Side-chain swaps in a minibinder against an Hpt domain-containing protein

The target is an Hpt domain-containing protein from Alphaproteobacteria.

Target sequence: MEVRANMQVSLDSAKYKLVEEHLARLKDEFRKNLDERILKIETCWIAAKDPELAENALAVVIHEVHRLAGTAASFGFHAIGEEAAQLDARLQSALQQSFSWSMFEEFDSKIEYLLDLLEAELP

Starting minibinder, the first template: MEDRREEIYRIVKRLGVEDSDEQTKKILAVGISKILGVPPEDESEFKELVAEVIDEVVEEKKSQ

Modelled complex:
């Protein structure tokens, strides 16, 4: 009885530690690609302000924000996930309504805030 | 400008650029010039440099 109870506590502790180590590894993978994502969002958002380039550049930004919205909270980056999800919903809604340059200015501060959150998680 | 070429090269490599089409070159020229703080009088020369570096990077990938 005592030996079985001690083994059960030890196995539960080992499972908890293994889950924590796995989550930490996933977070490291998220951070590994983070610099590339920040750069991609930043360069394309800047270019999206040019009317000739806006359609293609904005598509990249929207795709990356959508990916962040779908993944960041799962890896424990809750502030990033929350901001990305709100921004994703707003961008998706704006695309269904004839997107205008005045709405573009509304998003500018939100994109910059998201980039600040991402940059804070760089190693 | 030589220093700028190396900076552009590092950025283009880090972005994982695989396509050297004109739209990609224009997007990256605008975005990278702002990130690097390129003054307006140098923008034309800078755009040509970005296009040249993109072509080089894409060609390197095809050779590997």
């Amino acid at each position: 009885m005592e030996v079985r109870a001690n083994m059960q506590v030890s196995l539960d502790s080992a499972k908890y530690k293994l889950v924590e180590e796995h989550l930490a590894r996933l977070k490291d993978e998220f951070r590994k690609n983070l610099d590339e994502r920040i750069l991609k969002i930043e360069t394309c958002w800047i270019a999206a302000k040019d009317p000739e380039l806006a359609e293609n550049a904005l598509a990249v930004v929207i795709h990356e924000v959508h990916r962040l919205a779908g993944t960041a909270a799962s890896f424990g980056f809750h502030a990033i996930g929350e901001e990305a999800a709100q921004l994703d919903a707003r961008l998706q809604s704006a695309l269904q309504q004839s997107f205008s340059w005045s709405m573009f200015e509304e998003f500018d501060s939100k994109i910059e805030y998201l980039l600040d959150l991402l940059e804070a998680e760089l190693p | 400008m030589e220093d700028r070429r190396e900076e552009i090269y590092r950025i283009v490599k880090r972005l994982g650029v695989e396509d050297s089409d004109e739209q990609t070159k224009k997007i990256l020229a605008v975005g990278i010039s702002k990130i690097l703080g390129v003054p307006p009088e140098d923008e034309s020369e800078f755009k040509e440099l970005v296009a040249e570096v993109i072509d080089e990077v894409v060609e390197e990938k095809k050779s590997q």

All structures and binding outcomes described here are computational estimates, and none has been measured.

(1) The first mutant carries Q23I, in helix 2 of the binder, where Gln23 rests against target Asn56. With this swap, the binder is predicted to bind more strongly, and the mutant becomes the template. Ile23 meets the same asparagine, so the gain probably reflects the character of the contact: a branched hydrocarbon is less flexible than glutamine and costs less to remove from water.

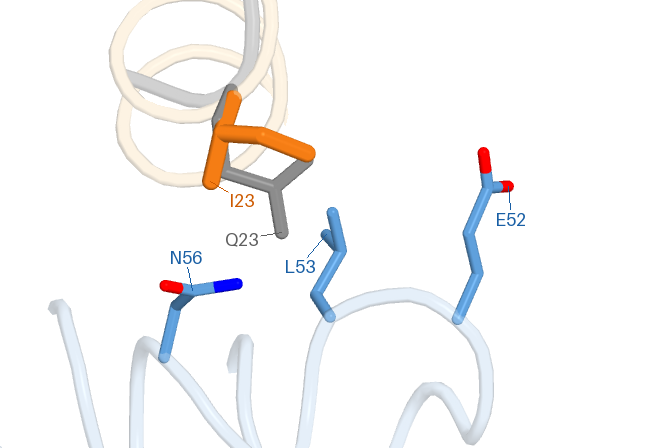
The Q23I site, with the old side chain in gray, the new one in orange and target Glu52, Leu53 and Asn56 in blue. Here and below, any dashes link polar atoms that lie close in one sampled model; the text goes by what most predictions agree on, which may be fewer bonds.

(2) L15M alters helix 1, where the binder's Leu15 lies against target Leu39 and Lys40. With methionine introduced, the computed affinity rises, and the swap is kept. Met15 retains both partners and also reaches target Thr43. Its longer, unbranched chain seems to cover more of the target helix while remaining nonpolar.

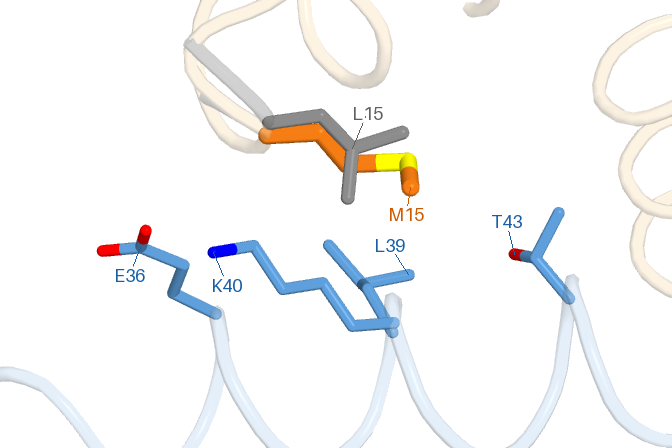
L15M beside target Glu36, Leu39, Lys40 and Thr43.

(3) I23E replaces the binder isoleucine that touches target Asn56. The modelled interface after this swap is far less stable, and the template is unchanged. Glu23 still contacts Asn56 and even forms a hydrogen bond to it. That bond probably fails to repay the cost of partly burying a charge, and nearby target Glu52 may add repulsion.

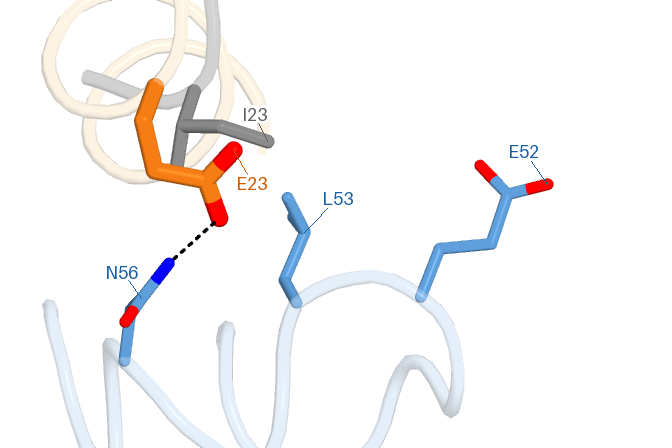
I23E with target Glu52, Leu53 and Asn56.

(4) L28F puts an aromatic ring in helix 2, where the binder's Leu28 only grazes target Thr43. Its predicted effect is to reduce binding, so leucine stays. Phe28 sits more fully against Thr43, but binder Arg14 loses its contact with target Leu39. The ring may gain its own contact at the expense of the fit of helix 1.

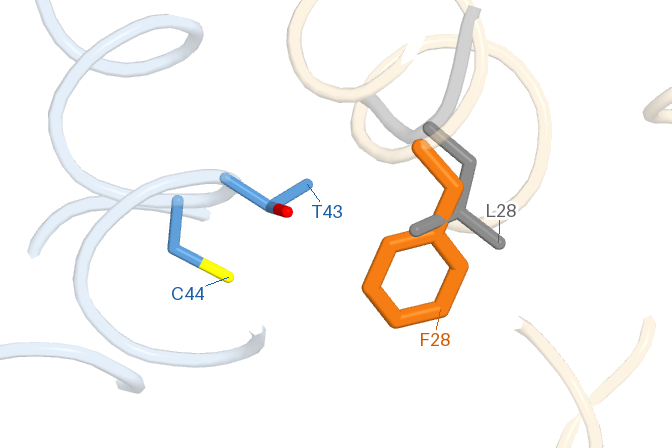
L28F near target Thr43 and Cys44.

(5) K26G removes a helix 2 side chain that forms a salt bridge with target Glu52 and lies along target Leu53. Edited this way, the binder is expected to bind far less strongly, and the template keeps Lys26. No reliable bound arrangement emerges for the mutant. Glycine can supply neither the charge pair nor the packing, and it tends to destabilize helices, so all three effects may contribute.

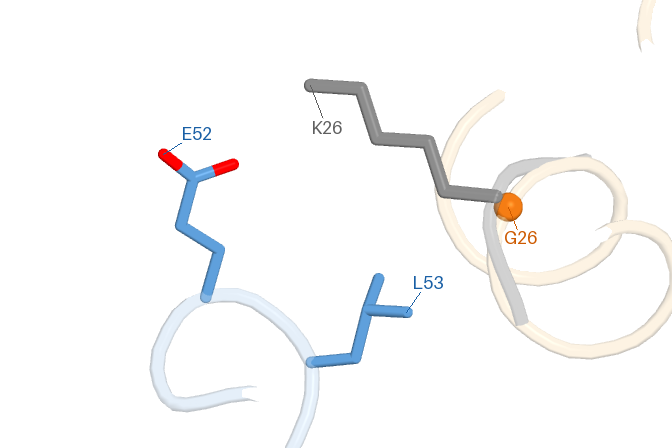
K26G opposite target Glu52 and Leu53.

(6) R14I changes a helix 1 arginine that, in the template, pairs with target Asp35, donates a hydrogen bond to the backbone of target Lys32 and leans on target Leu39. With isoleucine in place, the predicted affinity rises, and this mutant becomes the template. Ile14 gives up the polar bonds and nestles against target Asp35, Glu36 and Leu39, while binder Ile11 gains contact with Leu39. Despite its acidic residues, this patch appears to reward compact packing more than an exposed salt bridge.

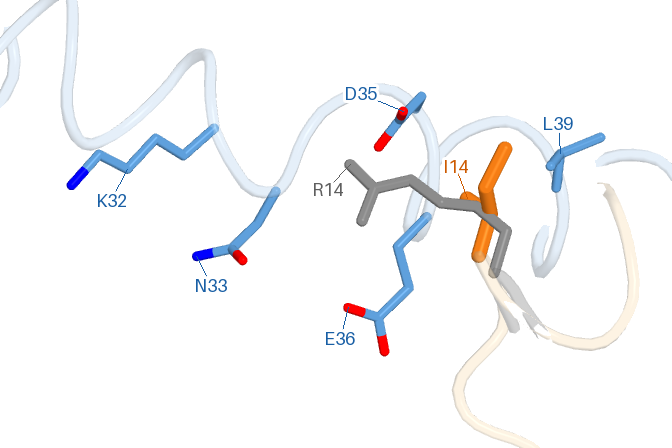
R14I among target Lys32, Asn33, Asp35, Glu36 and Leu39.

(7) I32Q concerns the binder's Ile32, a helix 2 residue in marginal contact with target Thr43. The resulting interface is predicted to be much less stable, and the swap is dropped. The mutant cannot be placed on the target with confidence. So faint a contact hardly explains the loss, but a nonpolar residue here may support the binder's own fold.

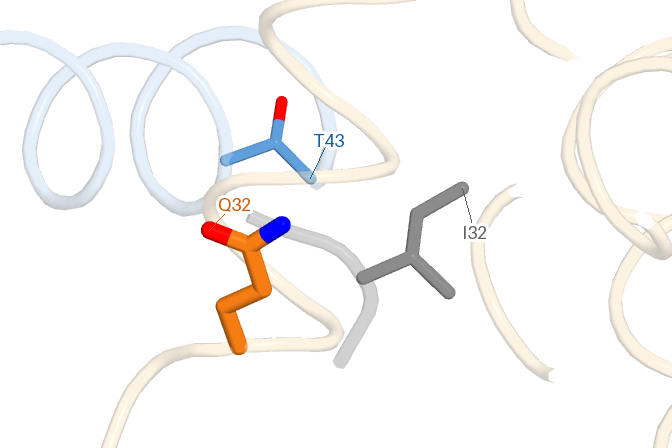
I32Q, laid onto the earlier design's pose, with target Thr43.

(8) K62R exchanges one positive residue for another in helix 3, where the binder's Lys62 has no persistent contact with the target. What the swap does, in the prediction, is boost binding, and it is carried forward. Arg62 has no lasting target partner either, so the contacts do not explain the gain.

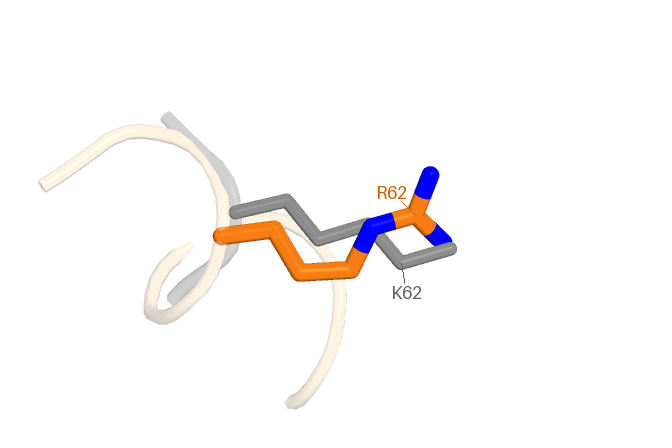
K62R, with no target residue close enough to be drawn.

(9) This mutant combines R10E and I14R in helix 1. The binder's Arg10 makes no regular contact with the target, whereas its Ile14 touches target Asp35, Glu36 and Leu39. With both swaps, the binder is predicted to bind far less strongly, and neither is kept. Glu10 remains without a steady partner, and Arg14 recovers the salt bridge to Asp35 and touches Leu39, but not Glu36. Losing isoleucine probably accounts for some of the decline, given mutant 6, although the share of the charge reversal at position 10 is not isolated.

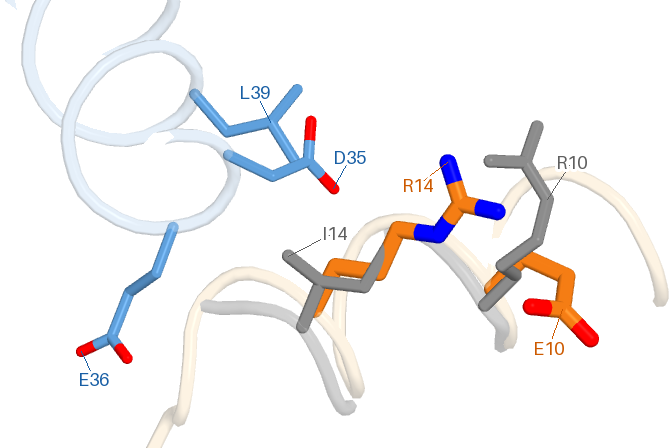
R10E and I14R with target Asp35, Glu36 and Leu39.

(10) I27M alters a helix 2 isoleucine seated among target Ala47, Leu53, Asn56 and Ala57. With methionine introduced, the computed affinity falls, so the template retains Ile27. Met27 touches the same residues, which suggests that shape matters here: the stiffer, branched isoleucine may fill this hollow more snugly.

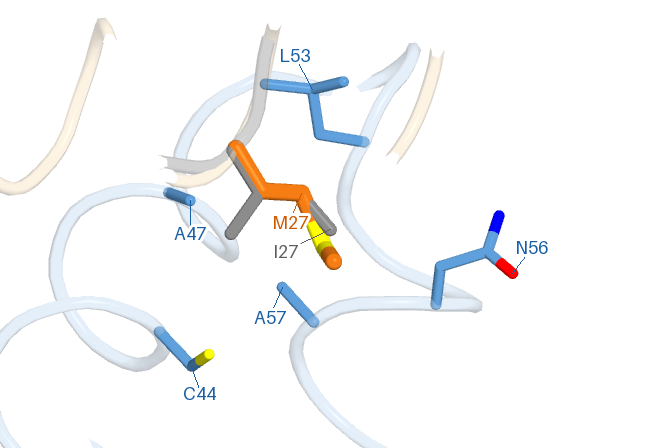
I27M amid target Cys44, Ala47, Leu53, Asn56 and Ala57.

(11) I11V shortens a helix 1 side chain that rests on target Leu39. The modelled interface is far less stable afterwards, and the swap is discarded. Val11 still meets Leu39, and binder Ile35 adds a contact with target Ile46. Valine may lack the reach to pack closely, but the contacts do not account for so large a loss.

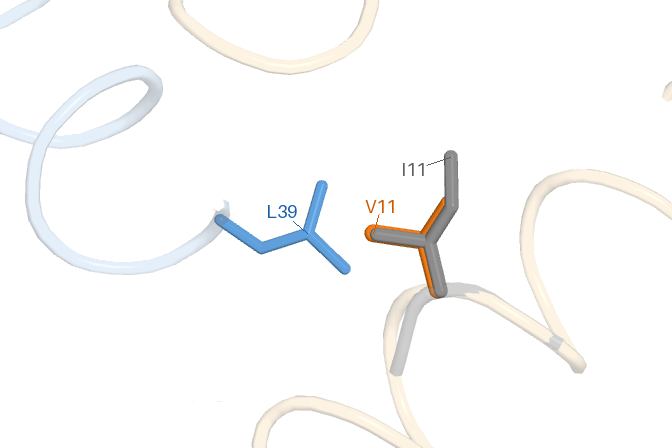
I11V next to target Leu39.

(12) K34Q neutralizes a helix 2 lysine that lies across target Ile46. The expected effect is to reduce binding, and Lys34 stays. Gln34 also touches Ile46, so the contacts reveal little. Lysine's longer hydrocarbon stem may cover the isoleucine better, or its charge may suit this generally acidic target.

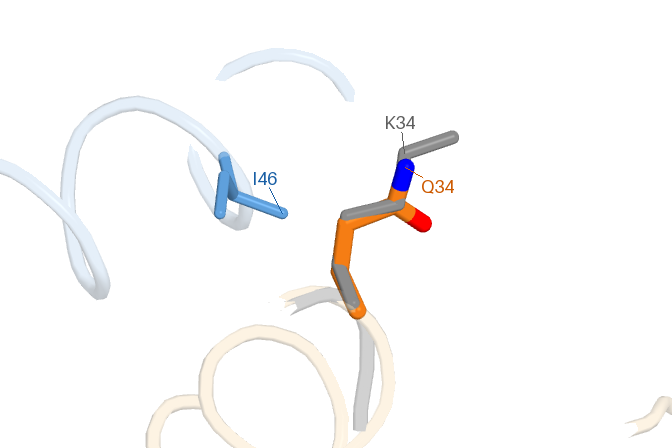
K34Q beside target Ile46.

(13) I14K places lysine where the binder's Ile14 contacts target Asp35, Glu36 and Leu39. So edited, the binder is predicted to bind less strongly, and the template stands. Lys14 touches Asp35 and Leu39 and forms a salt bridge with the aspartate, but it leaves Glu36. As with arginine, a flexible charge pair seems a poor exchange for compact nonpolar packing.

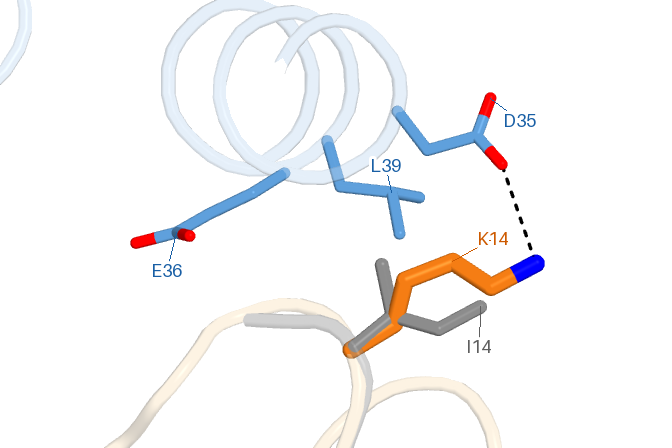
I14K facing target Asp35, Glu36 and Leu39.

(14) M15Q substitutes an amide of similar length for the binder methionine that spans target Leu39, Lys40 and Thr43. With glutamine introduced, the predicted affinity falls sharply, and Met15 is retained. Gln15 keeps Lys40 and Thr43, hydrogen bonding to the latter, but loses Leu39, and binder Ile14 parts from target Asp35. Length alone thus seems insufficient, and the position probably needs to give Leu39 nonpolar cover.

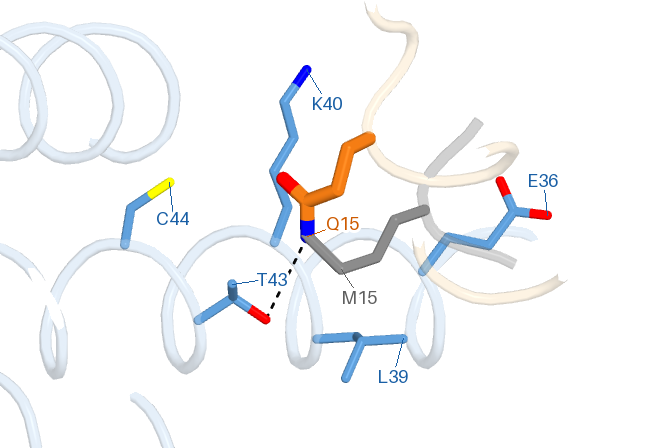
M15Q with target Glu36, Leu39, Lys40, Thr43 and Cys44.

(15) I27Y brings a phenol ring to the binder position surrounded by target Ala47, Leu53, Asn56 and Ala57. The interface is computed to be far less stable, and Ile27 again stays. The prediction settles on no trustworthy placement for this mutant. Tyrosine is probably too bulky for a hollow in which even methionine fares worse than isoleucine.

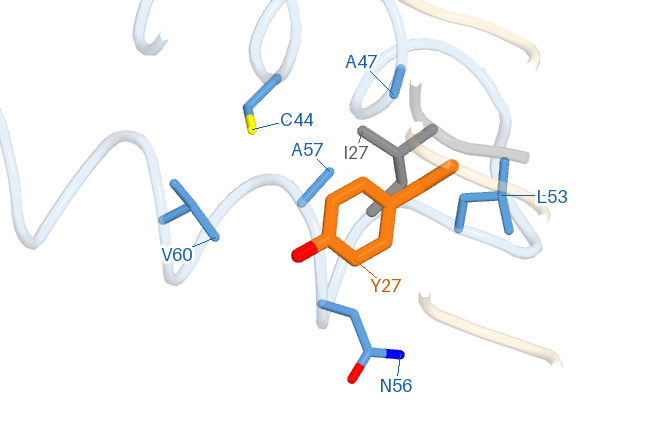
I27Y with target Cys44, Ala47, Leu53, Asn56, Ala57 and Val60.

(16) This mutant joins I11K in helix 1 with I32L in helix 2. The binder's Ile11 rests on target Leu39, and its Ile32 skims target Thr43. Together the swaps boost predicted binding, and both enter the template. Lys11 maintains the Leu39 contact, presumably through its long hydrocarbon stem, and Leu32 lightly brushes Leu39 as well as Thr43. Elsewhere, binder Ile35 gains target Ile46, while binder Ile23 loses a contact with target Leu53. Preserving reach at position 11 and nonpolar character at position 32 may explain why the pair is tolerated, but neither swap can be credited alone.

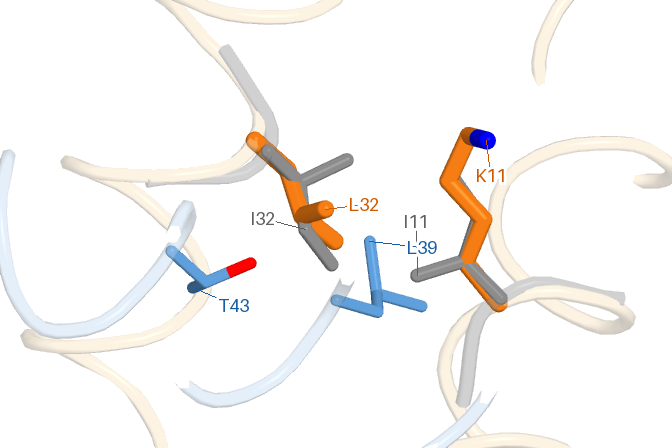
I11K and I32L with target Leu39 and Thr43.

(17) I35L moves the branch point of a helix 2 side chain that touches target Glu42, Thr43 and Ile46. With this swap, the binder is expected to bind about as strongly as before, and the template is left as it is. Leu35 keeps only Ile46, while target Thr43 gains firmer contact with binder Leu32 and loses binder Met15. The packing appears to redistribute without net benefit.

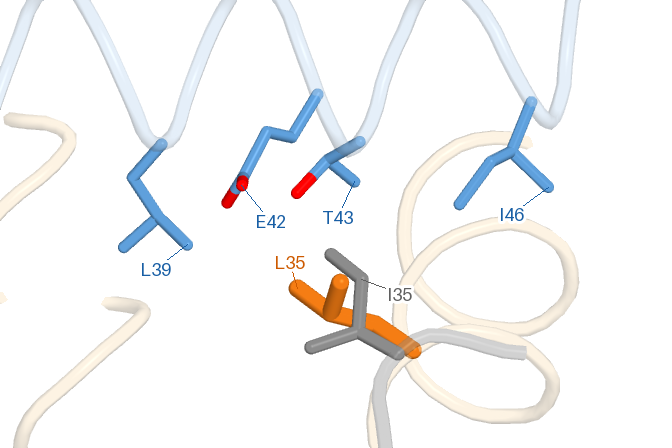
I35L near target Leu39, Glu42, Thr43 and Ile46.

The best design overall is mutant 16, which differs from the start by I11K, R14I, L15M, Q23I, I32L and K62R. It is predicted to bind far better than the starting minibinder, and its interface is modelled with confidence.

Final sequence: MEDRREEIYRKVKIMGVEDSDEITKKILAVGLSKILGVPPEDESEFKELVAEVIDEVVEEKRSQ

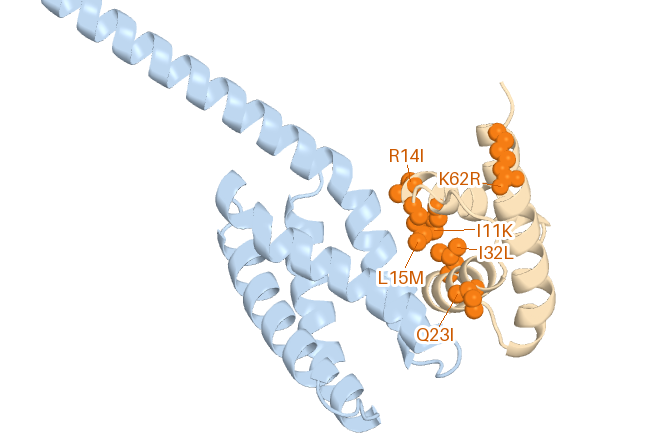
The whole final complex, with the target in pale blue, the binder in pale orange and the side chains that differ from the start as orange spheres.

The predictions favor a binder that lays well-fitted, largely nonpolar side chains along two neighboring patches of the target. On the patch around target Leu39, helix 1 does best with a compact isoleucine at position 14 and a long, nonpolar methionine at position 15. Position 11 appears to need reach, supplied by isoleucine or, in the company of binder Leu32, by lysine.

On the other patch, helix 2 is favored with isoleucine at position 23 against target Asn56 and at position 27 among target Ala47, Leu53, Asn56 and Ala57. Lysine is preferred at position 26, where it pairs with target Glu52, and at position 34, where it covers target Ile46. Binder position 35 accepts isoleucine or leucine, and position 32 seems to need a nonpolar residue. Binder Val30 touches target Ala47 and Leu53 but is untested, and binder Arg62 is favored for no evident structural reason.

The predictions argue against aromatic rings at binder positions 27 and 28, methionine at 27, valine at 11, glycine at 26 and glutamine at 32 or 34. They also disfavor trading nonpolar packing at positions 14, 15 and 23 for a hydrogen bond or salt bridge, even where the target offers a partner for one.